# A minibinder for a putative Mycobacteriales oxidoreductase

The target is a putative oxidoreductase from Mycobacteriales, possibly a single domain of the protein.

Target sequence: MVRPLEGRVAFITGAARGQGRAHAVRLAADGANVIAVDVCEQIASVPYPLGTVDDLAETAKLVEDTGARIVARQGDVRDRASLSAAVQAGVDEFGRLDIVVANAGIAPMQSGEDGWRDVIDVNLTGVYHTVEVAIPAMVDQGTGGSIVLISSAAGLAGIGSTDAGLLAMPPPNTGSSD

Starting binder: MEELLRRILPVIILHFLISQLLISYVLYAREKNESVKFPATIEIPVDGFRIYLIFYAEYEREGERER

Here is the predicted structure of the unmutated complex.
Amino acid sequence: MVRPLEGRVAFITGAARGQGRAHAVRLAADGANVIAVDVCEQIASVPYPLGTVDDLAETAKLVEDTGARIVARQGDVRDRASLSAAVQAGVDEFGRLDIVVANAGIAPMQSGEDGWRDVIDVNLTGVYHTVEVAIPAMVDQGTGGSIVLISSAAGLAGIGSTDAGLLAMPPPNTGSSD
Amino acid sequence: MEELLRRILPVIILHFLISQLLISYVLYAREKNESVKFPATIEIPVDGFRIYLIFYAEYEREGERER
């Protein structure tokens, strides 16, 4: 039976851990090859741990365990050139781009001006960069596509509680078109 | 290409604004020790693309699940 996303290619940011990892693995299990990006560095204004290089490598292994292929790159959504390079590497390898998942995001809880600036730079400008760098390949391809903008506050609550409702994947296929 | 991005920009801005409001809501609920679960998906067609806005906010108050 052909998987729902067999032969498709998905670009996802914030993929090293958490919900981004879960999205990458779920897309892979549905048949997509993955282009995964994470900054793999701590951001000073963010009080909780962000993904590491080892975390991104684990996501890559989990994707490969589904039978899918992955191009994993360290890149920062605040740095357009880093995202462009990652997308290009994946498109060079897989030949197409069908799905964009703008998942990278932060919630610095007490940071004053630095926290505010980092929120703008990551959660607004970074999402713009993610879409911007993906559009040329998708438009040139001429087959349309999906652009998924993720906002999740479940990670903020993880301190001191177990969150079994953490968004692991988009809702199941609901019977709409693909 | 620039035309498509121009049409998507308001959607990105809207998503950002709603996202920031949801973060504030979760922080407020945590401060009051109240549970919240807010899954929502909005689909917006733009030309031949589908833009999905996914919002997920969740906080489980102490005592709902023993640790």

The binder has 67 residues, so any residue numbered above 100 here belongs to the target. The binder's long helix runs along a helical stretch of the target, from P136 and V139 down to V119 and I120, and continues toward A107, M109 and L156. Its second strand pairs with the target strand from G145 to A153 through backbone hydrogen bonds.

Every structure and every verdict on binding comes from computation, and none from measurement. Each round alters the parent sequence, the best design so far, and its substitutions are carried forward only if they improve the prediction.

## The long helix and the first strand

Problem: In the binder's helix, L5 lies against target Y128, E132 and I135. Is L5I predicted to be favourable for binding?

Solution: It is predicted to be neutral. I5 keeps Y128 and I135 but loses E132. A hydrophobic side chain of the same size apparently covers enough of this patch.

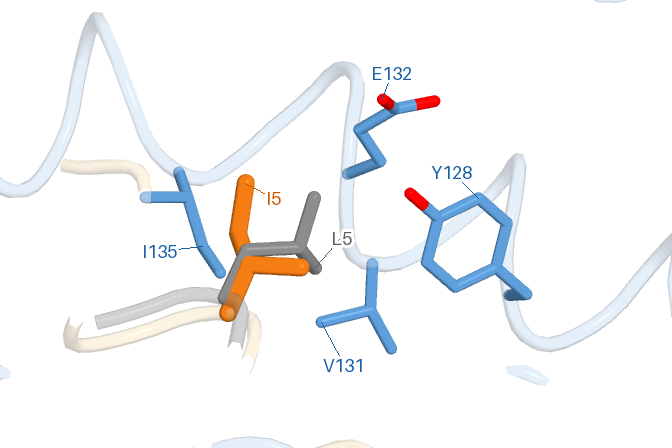
L5I beside target Y128, V131, E132 and I135, with the old side chain gray, the new one orange and target residues blue. These views use one predicted model apiece and draw its polar contacts as dashes; the description keeps to bonds found in a majority of the models.

Problem: Further along the helix, I23 touches target A107 and L156, and R30 hydrogen-bonds to the L156 backbone. Will I23M+R30V let the binder engage the target more strongly?

Solution: No, about as strongly in the model. M23 keeps both partners, V30 only grazes A157, and binder F55 loses contact with S151. The hydrogen bond from R30 seems dispensable, though the two substitutions could offset each other.

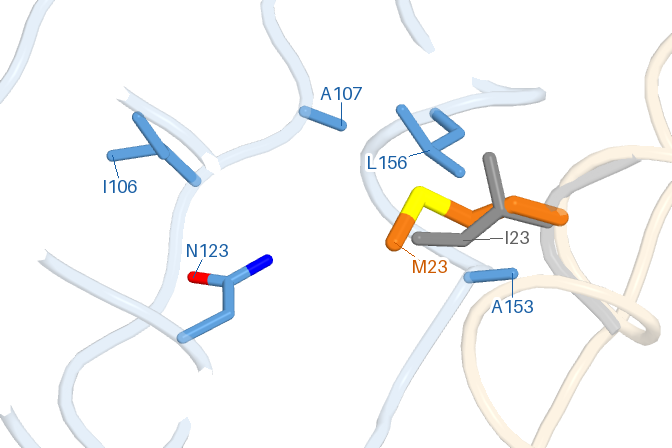
I23M among target I106, A107, N123, A153 and L156.

Problem: V36, in the binder's first strand, has no lasting contact with the target. Does V36L give the target a stronger partner than the parent sequence?

Solution: No, an equivalent one is predicted. L36 also stays clear of the target, which probably explains the result, although binder I12 picks up a contact with Y128.

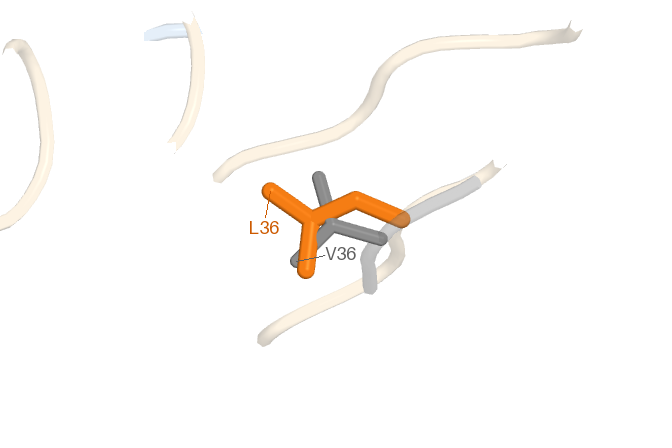
V36L, with no target residue near enough to be drawn.

Problem: Helix residue I13 only brushes target L124. Does I13M weaken or strengthen the binder's grip?

Solution: Neither, as the modelled grip is essentially unchanged. Methionine is longer and more flexible, yet it too only brushes L124, suggesting that this position lies at the margin of the interface.

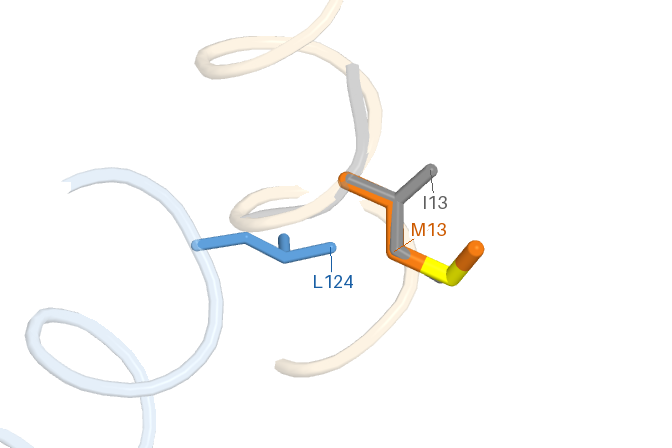
I13M near target L124.

Problem: V26, toward the far end of the helix, rests against target A153. Is V26Y a favourable change?

Solution: Yes, it is predicted to be favourable, and it enters the parent sequence. Y26 still meets A153, while binder L27 loses L156 and binder Y59 loses A157. A broad ring may cover the surface around a small alanine better than valine does, but the contacts alone do not explain the gain.

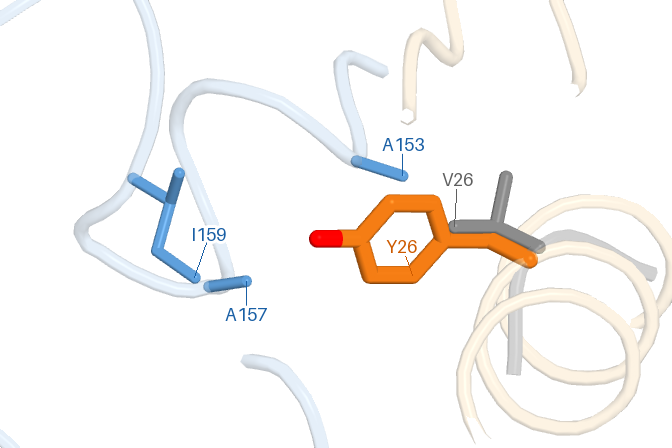
V26Y with target A153, A157 and I159.

## The paired strand and its surroundings

Problem: Binder Y52 pairs its backbone with target I147 and L149, lies against S146 and V148, and hydrogen-bonds to the N173 backbone. Will Y52F let the binder engage more strongly?

Solution: No, the computed strength is about the same. F52 keeps the pairing and packing and touches N173 without that hydrogen bond, while binder R50 forms one to N173. The tyrosine hydroxyl appears to be optional.

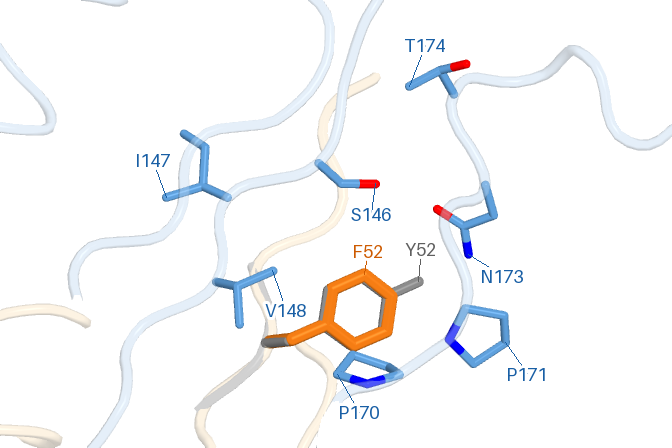
Y52F with target S146, I147, V148 and N173.

Problem: Binder I54 touches target V148, I150 and M169, and its backbone pairs with L149 and S151. Does I54L make a stronger partner for the target?

Solution: No, the prediction is for an equivalent one. L54 loses M169, and binder H15 loses I150. The backbone bonds and the packing against V148 and I150 survive at position 54, and they probably matter more.

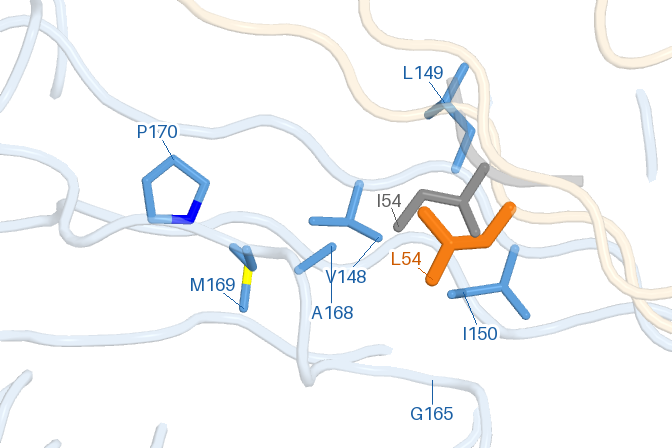
I54L with target V148, L149, I150 and M169.

Problem: In the same binder strand, L53 sits against target L149 and F55 against S151. Does L53W+F55S weaken or strengthen the grip?

Solution: It greatly weakens the predicted grip. W53 and S55 each make only glancing contact with the old partner. Tryptophan may be too bulky to settle beside L149, and serine too small to replace a ring, but their effects cannot be separated here.

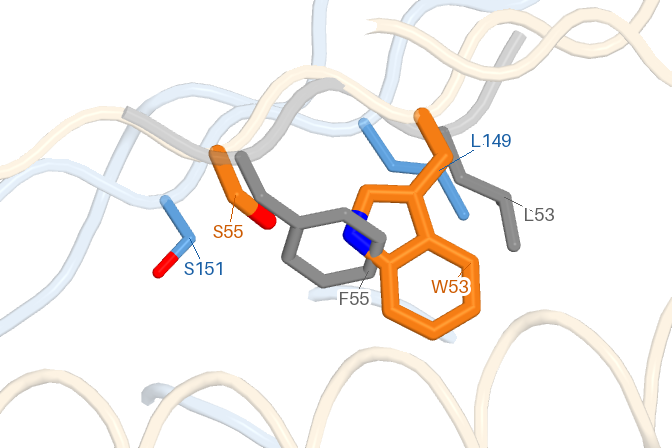
L53W+F55S with target L149 and S151.

Problem: Binder R50 pairs its backbone with target G145 and I147, while Y52 pairs with I147 and L149, touches S146 and V148, and bonds to N173. Is R50E+Y52F favourable?

Solution: It is neither favourable nor harmful in the model. All the strand pairing remains, and F52 keeps S146 and V148, trading the N173 bond for contact with P170. Reversing the charge at position 50 likely matters little because this residue holds the target through its backbone.

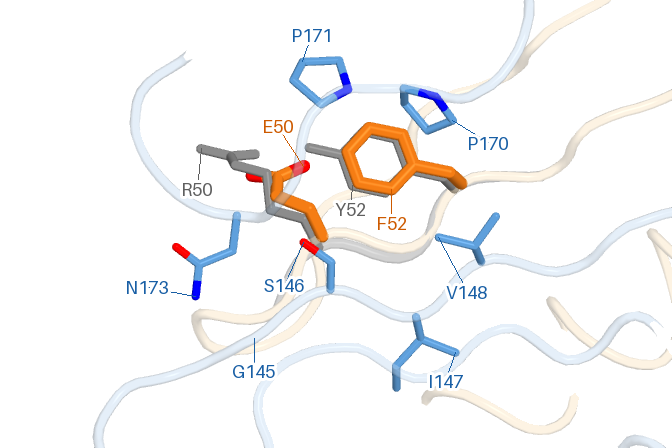
R50E+Y52F with target G145, S146, I147, V148 and P170.

Problem: E43, in the binder's first strand, makes no consistent target contact, and L53 rests on target L149. Will E43D+L53Y let the binder engage more strongly?

Solution: No, it is predicted to engage less strongly. D43 stays off the target and Y53 still meets L149. Binder Y26 gains a hydrogen bond to the A153 backbone, and L5 loses Y128. Both designs with an aromatic at position 53 fare worse, hinting that rings fit poorly there, though each carries a second substitution.

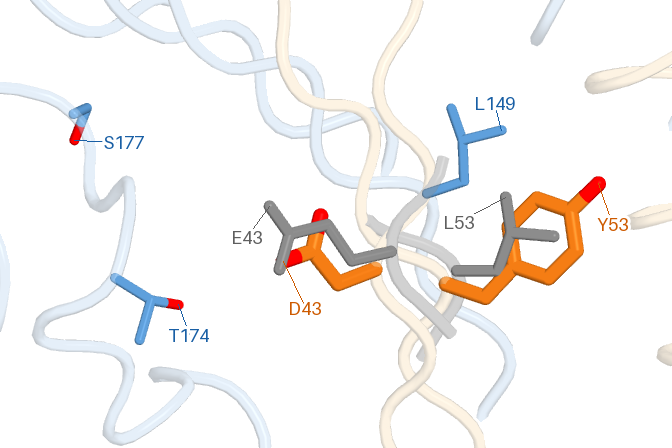
E43D+L53Y with target L149, T174 and S177.

Problem: At the start of the paired strand, binder F49 lies against target M138, V139, G144 and G145. Does F49Y give the target a stronger partner?

Solution: No, the two are equivalent as modelled. Y49 gains a hydrogen bond to the M138 backbone and loses V139, keeping the other contacts. The gain and loss may roughly cancel.

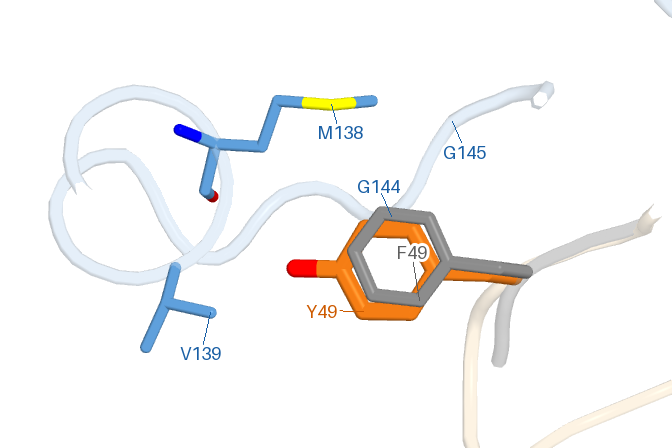
F49Y with target M138, V139, G144 and G145.

Problem: P39, in the binder's first strand, has no regular contact with the target, while F55 touches target S151. Does P39E+F55Y weaken or strengthen the grip?

Solution: It strengthens the predicted grip, and both substitutions join V26Y in the parent sequence. E39 remains off the target and Y55 stays against S151. Binder L22 now reaches S151 too, while H15 loses its hydrogen bond to the L149 backbone. Tyrosine may suit the polar serine, or replacing proline may help the first strand form; neither substitution can be credited alone.

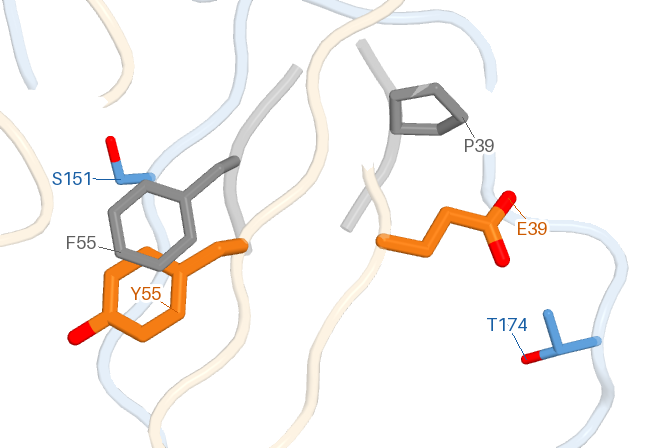
P39E+F55Y with target S151 and T174.

## Across the helix and strand

Problem: L27, in the binder's helix, touches target M109. Is L27Q favourable for binding?

Solution: The predicted effect is neutral. Q27 still lies against M109, so the methylene groups of glutamine can apparently stand in for leucine here.

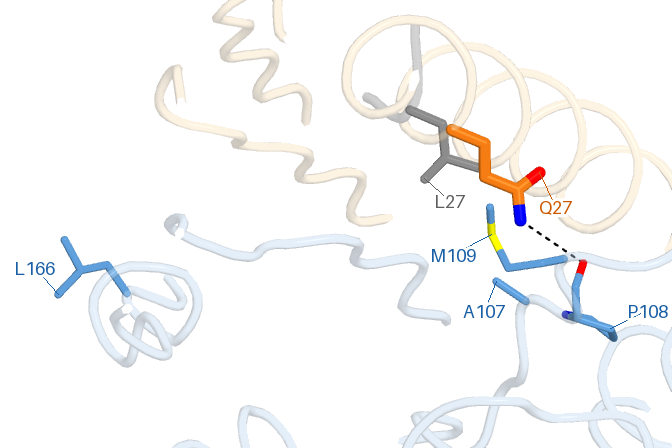
L27Q with target A107, P108, M109 and L166.

Problem: Binder R50 makes its backbone hydrogen bonds to target G145 and I147. Will R50L let the binder engage more strongly?

Solution: No, about as strongly by prediction. L50 makes the same bonds. Positive, negative and hydrophobic side chains all serve here, which fits a role played mainly by the backbone.

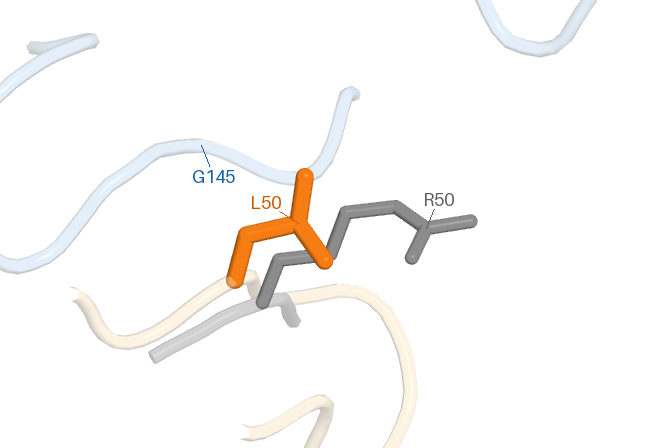
R50L beside target G145.

Problem: R50 pairs with target G145 and I147, whereas E62, in the binder's tail, has no persistent target contact. Does R50L+E62L make a stronger partner?

Solution: No, an equivalent one is expected. L50 preserves the pairing and L62 finds no steady partner, so the added hydrophobic surface presumably goes unused at the interface.

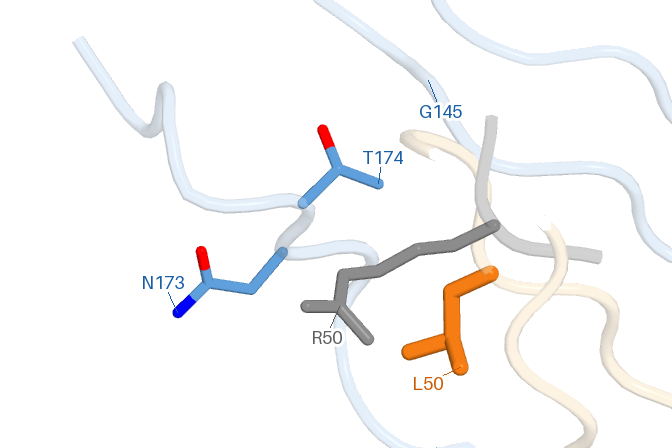
R50L with target G145, N173 and T174.

Problem: Binder S19, in the helix, hydrogen-bonds to target S151, and I51, in the paired strand, nestles against I147 and L149. Does S19G+I51E weaken or strengthen the grip?

Solution: It weakens the modelled grip severely, and the binder sits differently on the target. G19 hardly reaches S151, and E51 has no stable target contact. Glycine removes a hydroxyl and tends to loosen helices, while glutamate brings a charge to a hydrophobic patch. Either or both could be responsible.

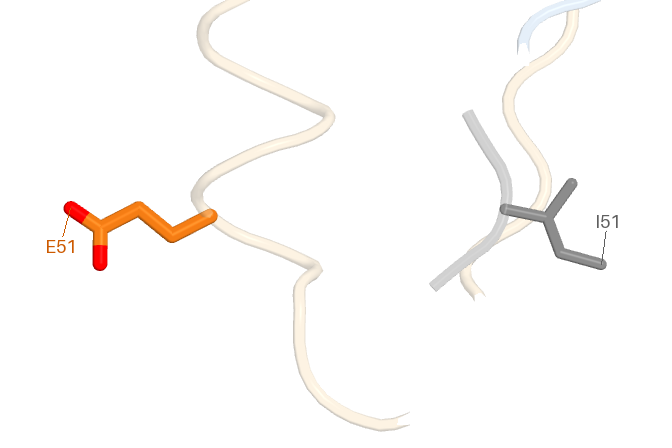
I51E, with the old binder laid onto the new pose and no target residue close enough to be drawn.

Problem: Y26, in the binder's helix, lies against target A153. Is Y26F favourable?

Solution: It is computed to be neutral, so tyrosine stays. F26 touches A153 and also A154 and G155. Since phenylalanine matches tyrosine, the earlier gain over valine probably comes from the ring and owes little to the hydroxyl.

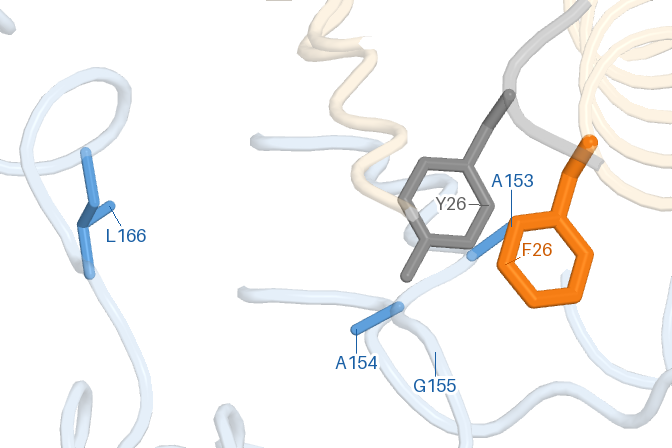
Y26F with target A153, A154, G155 and L166.

Problem: Binder F16 reaches from the helix to target V119, I120, N123 and L124, and Y55 rests on S151. Will F16A+Y55R let the binder engage more strongly?

Solution: No, far less strongly in the prediction. A16 retains only L124 and R55 just skims S151, although binder H15 gains V127. Alanine probably leaves a hydrophobic patch uncovered, and arginine may replace the ring poorly, but the share of each is unknown.

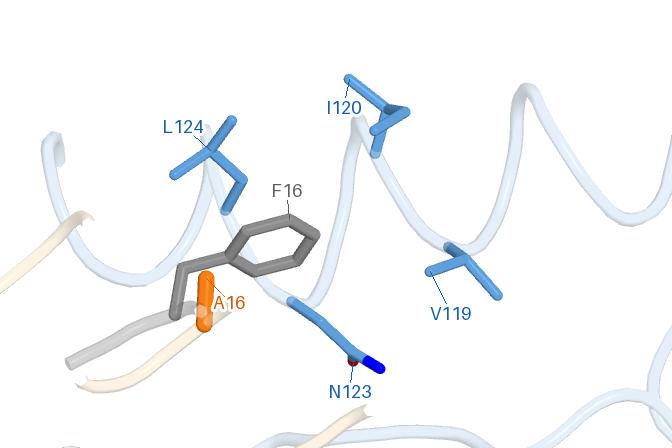
F16A beside target V119, I120, N123 and L124.

## The whole interface

The best design carries V26Y+P39E+F55Y. It is predicted to bind better than the starting design, and its interface is modelled with confidence.

Final binder: MEELLRRILPVIILHFLISQLLISYYLYAREKNESVKFEATIEIPVDGFRIYLIYYAEYEREGERER

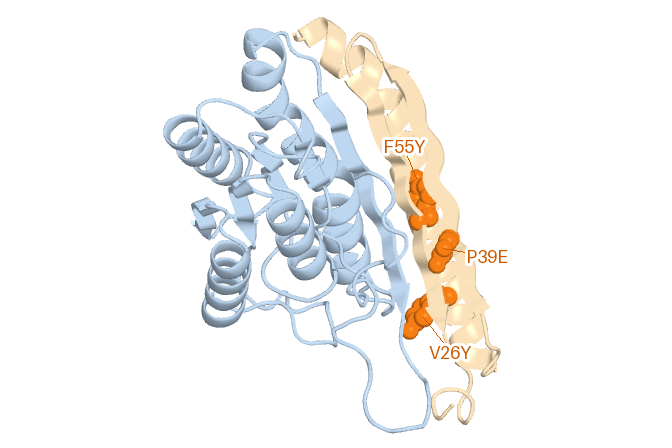
The final complex, with the target pale blue, the binder pale orange and the side chains that differ from the start as orange spheres.

The predictions favour a binder that covers the target's helical surface while pairing with its strand. In the binder's helix, hydrophobic L4, L5, I8, L9 and I12 cover the stretch from target V127 to I135, and F16 fills the patch around V119, I120 and L124. Polar S19 and Q20 hydrogen-bond to target S151 and N123. Position 26 does better with an aromatic ring against A153 than with valine.

In the binder's strand, positions 50, 52, 54 and 56 supply the backbone pairing. The side chain at 50 can vary widely, 49 and 52 accept phenylalanine or tyrosine, and 54 accepts isoleucine or leucine. The best design keeps aliphatic I51 and L53 against target L149 and an aromatic at 55 against S151, with Y55 adopted together with E39. The substitutions tried at binder positions 13, 27, 36 and 62 make little predicted difference.

The predictions argue against shrinking F16, putting glycine at 19, placing a charge at 51, crowding 53 with a ring, or removing the ring at 55. Each of these warnings comes from paired substitutions, so the evidence is firmer for the combinations than for any single residue.